Designing a minibinder against antibiotic biosynthesis monooxygenase

The target was antibiotic biosynthesis monooxygenase from Pseudomonadota.

Target sequence: MTSKVLTVVAQLTAKPGQEEELGRRLRNMIPPTRVEKGCINYDLHRSNDDPATWMFYENWESKEDLDAHIAAQHFTDFQKVKDEVLAKEMVVQYFSPIKGD

Starting binder sequence: QEKPYLLMFMIFPDGEDVVFKAKAFDPETVEEVSSLTVRVEESSPNYEEFKKIAEGQKGPLIFIITEKQIPAVFAELYRIFLGQ

Computed backbone of the complex, before any changes:
Amino acid sequence: MTSKVLTVVAQLTAKPGQEEELGRRLRNMIPPTRVEKGCINYDLHRSNDDPATWMFYENWESKEDLDAHIAAQHFTDFQKVKDEVLAKEMVVQYFSPIKGD
Amino acid sequence: QEKPYLLMFMIFPDGEDVVFKAKAFDPETVEEVSSLTVRVEESSPNYEEFKKIAEGQKGPLIFIITEKQIPAVFAELYRIFLGQ
Repeated sequence: MTSKVLTVVAQLTAKPGQEEELGRRLRNMIPPTRVEKGCINYDLHRSNDDPATWMFYENWESKEDLDAHIAAQHFTDFQKVKDEVLAKEMVVQYFSPIKGD
Repeated sequence: QEKPYLLMFMIFPDGEDVVFKAKAFDPETVEEVSSLTVRVEESSPNYEEFKKIAEGQKGPLIFIITEKQIPAVFAELYRIFLGQ
């Protein structure tokens, strides 16, 4: 069976005054995530229009690898204290890559 | 002054193989400045030792190294996991 790559776009919105602190916490997740099994990329972006809005663009070799990431200590540690910095729930969208080569 | 870099290690099972990943990051930019991935197959020397370590690891190991240290550290990691 061929692994099916799963694309993730996760949007996070900082509380007023927490824009930079959210960014710092999100940056700290990058190194541990990029050595995880099945992590193809894990790239942090910031909105050009709204400095409170941050976004991760991710690709995982499988849904199972993403599930393991969600259970990883560095992700769950962020989740435990997310209300300190997030204005609202993270918005997560899932996509399948389309061959348009 | 010697700039610190983050060295991340992870070793995990992948089917019957064991995979080792090491990456070095600039802590300020989060730029990945060095990377090593080694697949340890069942026939490899010390496979059982590495498999046991992989099964027991709970998350990435983190070290602080200097930029000057990066080449030697990665060369040594490569030798260790290839059994040389």

All structures and binding outcomes described here were computed, and none was measured in an experiment.

The first design carried G59→N and I62→Q, and it was predicted to bind far more tightly than the starting binder. Loop residue G59 had made no steady contact, whereas asparagine lay against target Q73 and hydrogen-bonded to its backbone. Binder L6 also gained contact with target P31. Position 62, in strand 4, had no steady contact before or after, so N59 was the likelier contributor, though it was not tested alone. Both changes were kept.

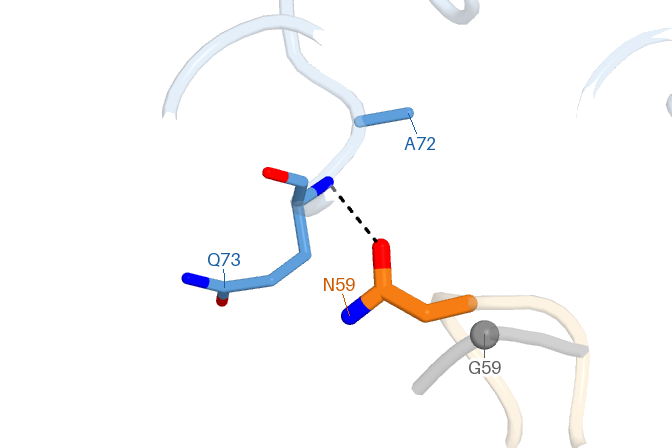
G59→N beside target A72 and Q73, with the old residue in gray, the new one in orange and target residues in blue. Dashes in these pictures mark polar contacts in a single prediction; the text goes by what most predictions agree on, which may be fewer bonds.

Relative to the best design so far, F25→V with P60→A greatly weakened the predicted association. In strand 2, valine kept the phenylalanine's contact with target P31 but lost R34. In strand 4, proline had touched target P32, V35 and H74, and alanine reached only P32. Both smaller side chains probably buried too little surface.

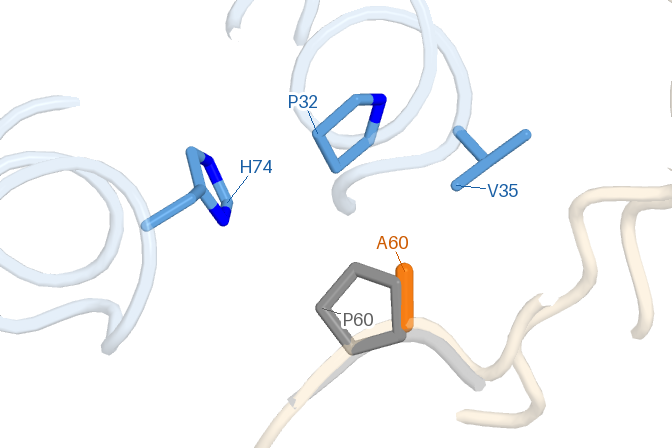
P60→A near target P32, V35 and H74.

The complex with the binder bearing F12→Y and K23→Q was predicted to be much looser. Tyrosine in strand 1 rested on target K37, as phenylalanine had. In strand 2, lysine had spanned target R34 and V35, while the shorter glutamine kept only V35, which may explain part of the loss.

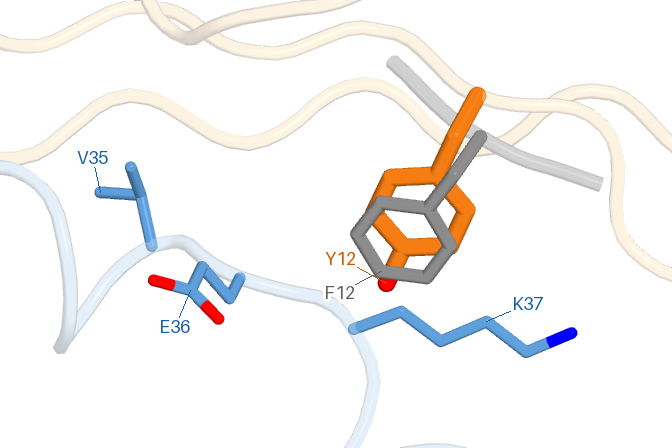
F12→Y near target V35, E36 and K37.

The next design combined F12→W and P60→H and was a looser binder in the model. Tryptophan added target E36 to the K37 contact, and histidine hydrogen-bonded to the backbone of target P32 but left H74. The hydrogen bonds from binder P13 to target K37 and from binder N59 to target Q73 disappeared, perhaps outweighing the gains.

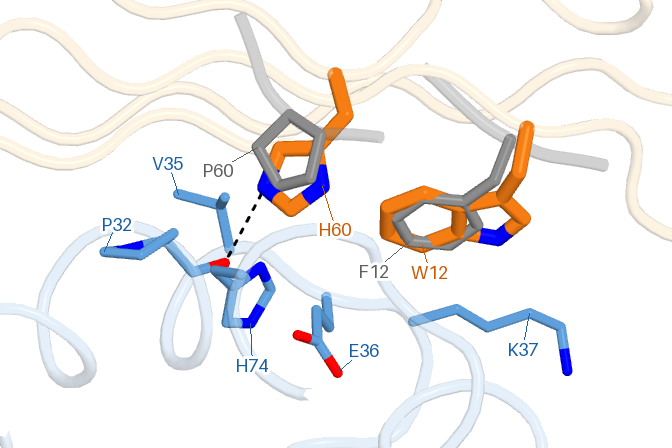
P60→H and F12→W with target P32, V35, E36, K37 and H74.

Together, D14→T and V30→E sharply weakened the computed association. D14, in strand 1, had rested on target K37, which threonine only grazed. Loop residue V30 had covered target R27, I30 and P31, and glutamate retained just R27. A charged group probably suited that partly nonpolar patch poorly, and removing the acid beside the target's lysine may also have hurt.

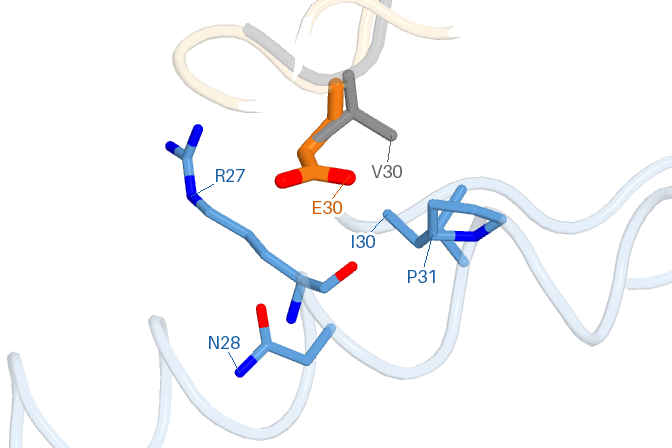
V30→E near target R27, I30 and P31.

With E28→Y and N59→Y, both in loops, the complex was expected to be looser than with the best design so far. Y28 merely brushed target R27, where glutamate had made no steady contact. Y59 still lay against target Q73 but lacked the asparagine's hydrogen bond to its backbone, a plausible cost.

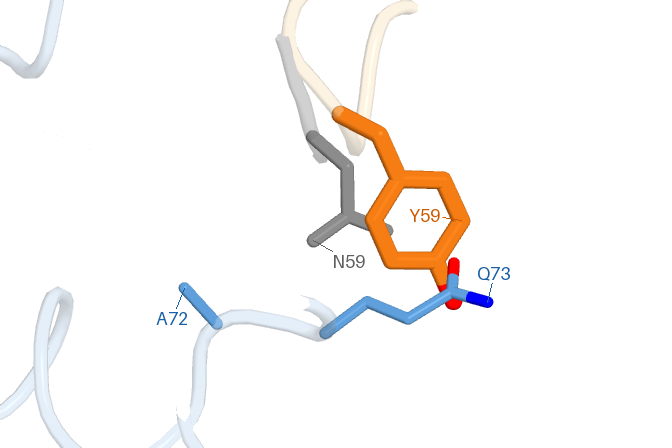
N59→Y beside target A72 and Q73.

A design with P13→W and P60→Y was predicted to bind far more loosely. Tyrosine kept the contacts of P60 and added hydrogen bonds to target E36 and the P32 backbone. However, position 13 in strand 1 lost its backbone hydrogen bond to target K37, and binder N59 lost its bond to target Q73. Bulky rings in place of rigid prolines may have disturbed the fit.

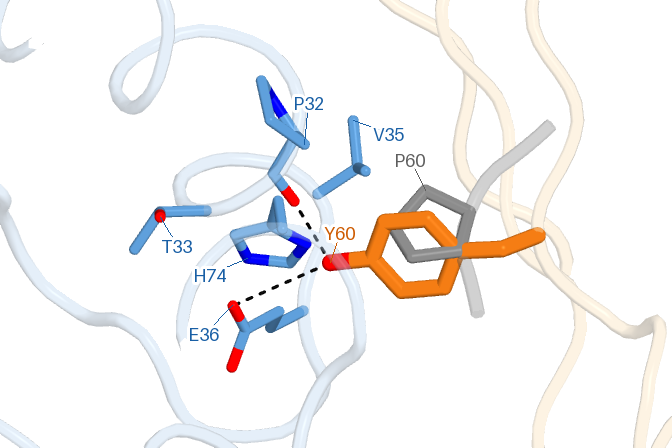
P60→Y among target P32, V35, E36 and H74.

Compared with the best design so far, D14→W and V30→L weakened the modelled association. Tryptophan extended beyond target K37 to G38 and E61, and leucine met the same target residues as valine. The contacts did not explain the decline.

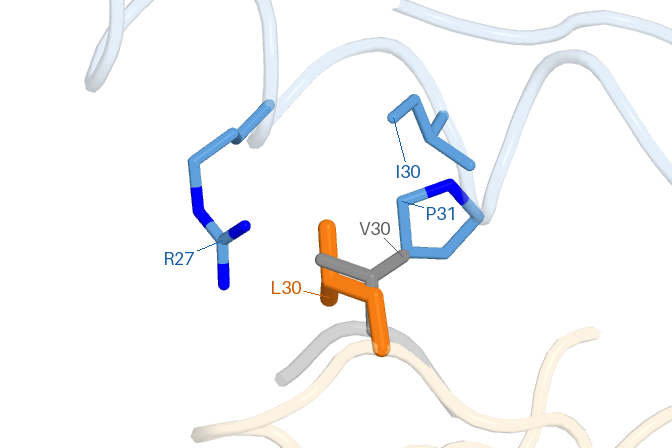
V30→L near target R27, I30 and P31.

The complex formed with K21→L and K23→E was computed to be far looser, and the binder could not be placed reliably. Both strand 2 lysines had touched target V35, with K23 also reaching target R34. Their length or positive charge may have mattered, but there were no trustworthy new contacts to compare.

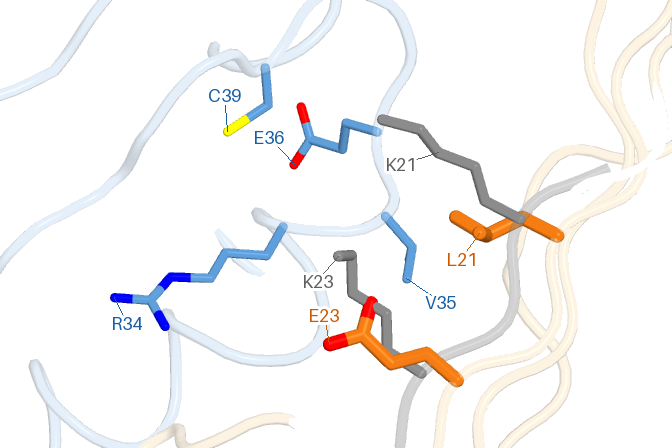
K21→L and K23→E, laid onto the earlier design's pose, near target R34, V35, E36 and C39.

Next came M8→P and F12→W, both in strand 1, and the result was a tighter predicted binder than the best design so far. Proline kept the methionine's contacts with target P31 and V35 but gave up P32. Tryptophan again covered target E36 as well as K37, and binder P13 again lost its hydrogen bond. The broader ring may have helped, but it had also appeared in a losing design, so neither change could take sole credit. Both were carried forward.

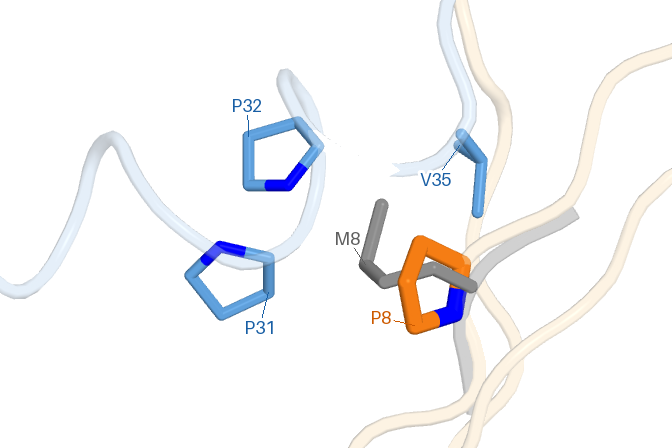
M8→P near target P31, P32 and V35.

Relative to this new best design, F25→Y and N59→H weakened the predicted association. Tyrosine touched target P31 and R34 just as phenylalanine had, and histidine kept the hydrogen bond to target Q73 while adding contact with A72. Nothing in these contacts accounted for the drop.

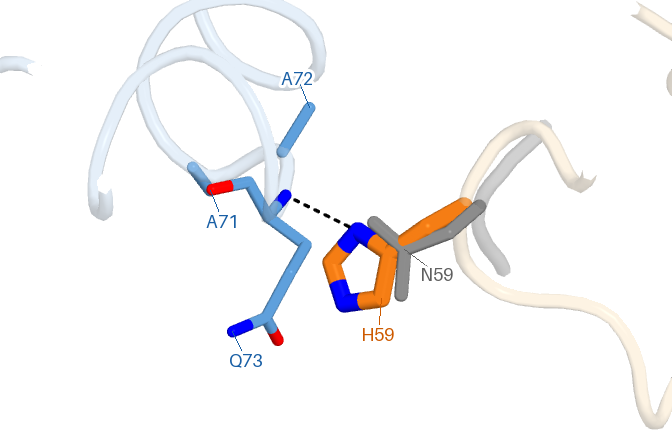
N59→H beside target A71, A72 and Q73.

The complex with the binder bearing K21→R and P71→D was predicted to be about as tight as before. Arginine kept the lysine's contact with target V35 and added a hydrogen bond to the E36 backbone. Binder position 71, in helix 2, made no steady contact with either side chain. Neither change was kept.

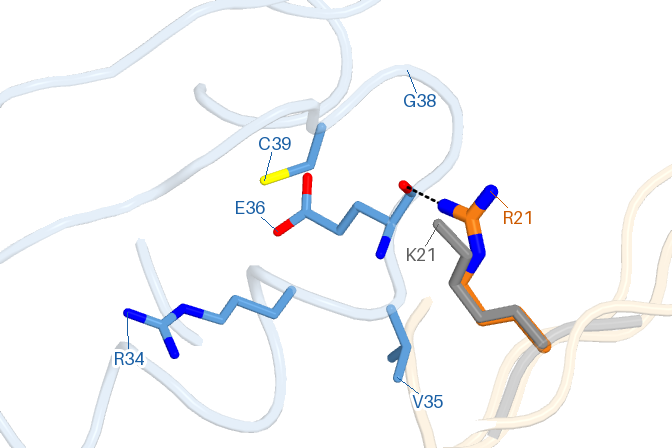
K21→R near target V35, E36, G38 and C39.

Pairing K21→R with A24→V gave a binder expected to hold about as tightly as the best design so far. Arginine formed the same hydrogen bond, and position 24 in strand 2 remained without a steady contact. The two results suggested that lysine and arginine served similarly here, and these changes were also set aside.

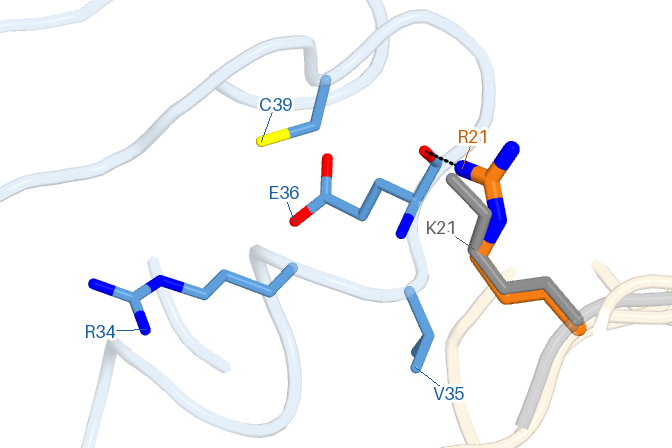
K21→R near target R34, V35, E36 and C39.

Introducing M10→W and E32→W greatly weakened the computed association and left the binder's position uncertain. M10, in strand 1, had lain against target V35 and E36, while binder loop residue E32 had no steady partner. A rigid indole may not have fitted where the flexible methionine did.

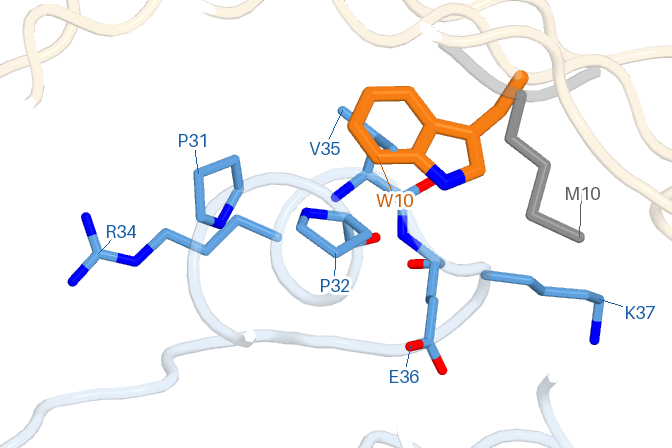
M10→W, laid onto the earlier design's pose, near target P32, V35, E36 and K37.

With P8→F and K21→F, the modelled complex was far looser, and no dependable binding arrangement emerged. Both original residues had touched target V35, so the aromatic rings may have crowded it.

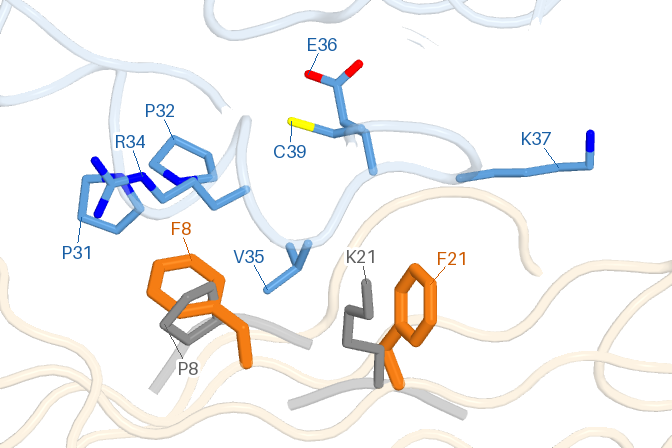
P8→F and K21→F with target P31, P32, V35 and E36.

The design carrying W12→L and K21→F was predicted to be a much looser binder, again without a reliable placement. Leucine offered less surface than the tryptophan that had covered target E36 and K37. Every design with a nonpolar residue at binder position 21 had fared this way, which suggested a preference for a basic side chain, although each had carried another change too.

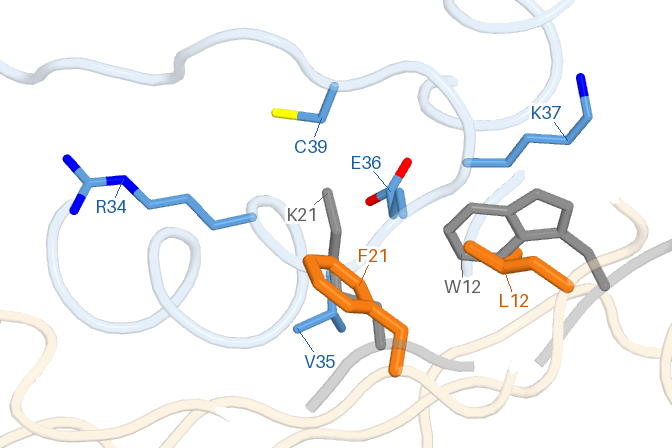
W12→L and K21→F with target R34, V35, E36 and K37.

Against the best design so far, L6→F and P60→Q weakened the expected association. Position 6, in strand 1, kept its contact with target P31. Glutamine traded the proline's packing against target P32, V35, E36 and H74 for a hydrogen bond to the P32 backbone, and binder N59 lost its bond to target Q73. The new polar contact apparently did not repay those losses.

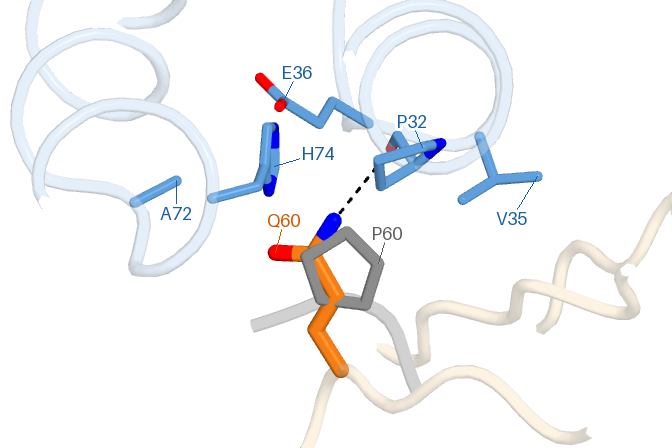
P60→Q among target P32, V35, E36 and H74.

The complex formed with P8→A and F9→P was predicted to be far looser. Alanine kept target V35 but lost P31, and position 9 lost its glancing contact with target V35. Proline lacks a backbone NH and may have disrupted strand 1 at position 9, even though it had been accepted at position 8.

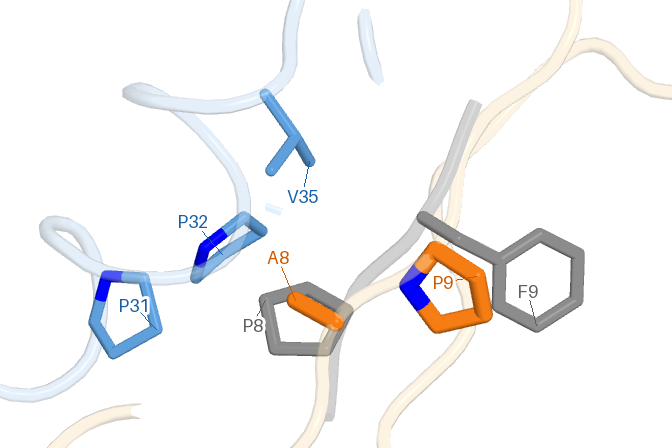
P8→A and F9→P near target P31, P32 and V35.

The best design overall carried M8→P, F12→W, G59→N and I62→Q. It was predicted to bind far more tightly than the starting binder, with a confidently modelled interface.

Final binder sequence: QEKPYLLPFMIWPDGEDVVFKAKAFDPETVEEVSSLTVRVEESSPNYEEFKKIAEGQKNPLQFIITEKQIPAVFAELYRIFLGQ

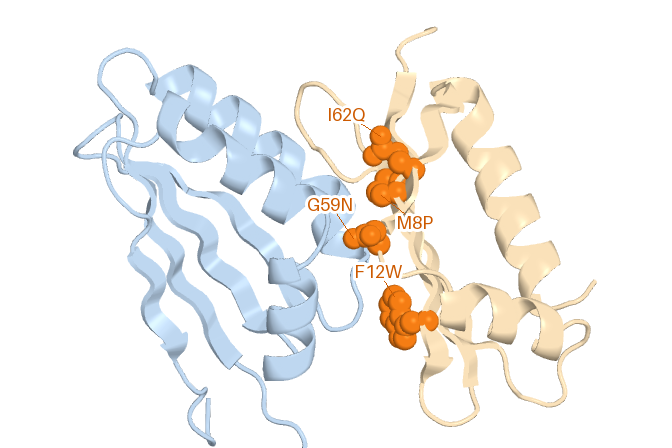
The whole final complex, with the target in pale blue, the binder in pale orange and side chains that differ from the start as orange spheres.

The predictions favored a binder sheet that covered target P31, P32 and V35 with mostly nonpolar side chains: L6, P8, M10, F25 and P60. Around these, they favored binder W12 against target E36 and K37, a small nonpolar V30 against target R27, I30 and P31, and N59 hydrogen-bonded to the backbone of target Q73. Long basic side chains were preferred beside target V35, with lysine or arginine at binder position 21 and lysine at 23.

Because changes came in pairs, these preferences remained inferences. The predictions disfavored designs that replaced binder P60, shrank F25, put an acid at 23 or 30, made 21 nonpolar, or placed aromatic rings at 8, 10 or 59. Extra contacts or hydrogen bonds were not enough to ensure tighter predicted binding, particularly when existing ones were lost in exchange.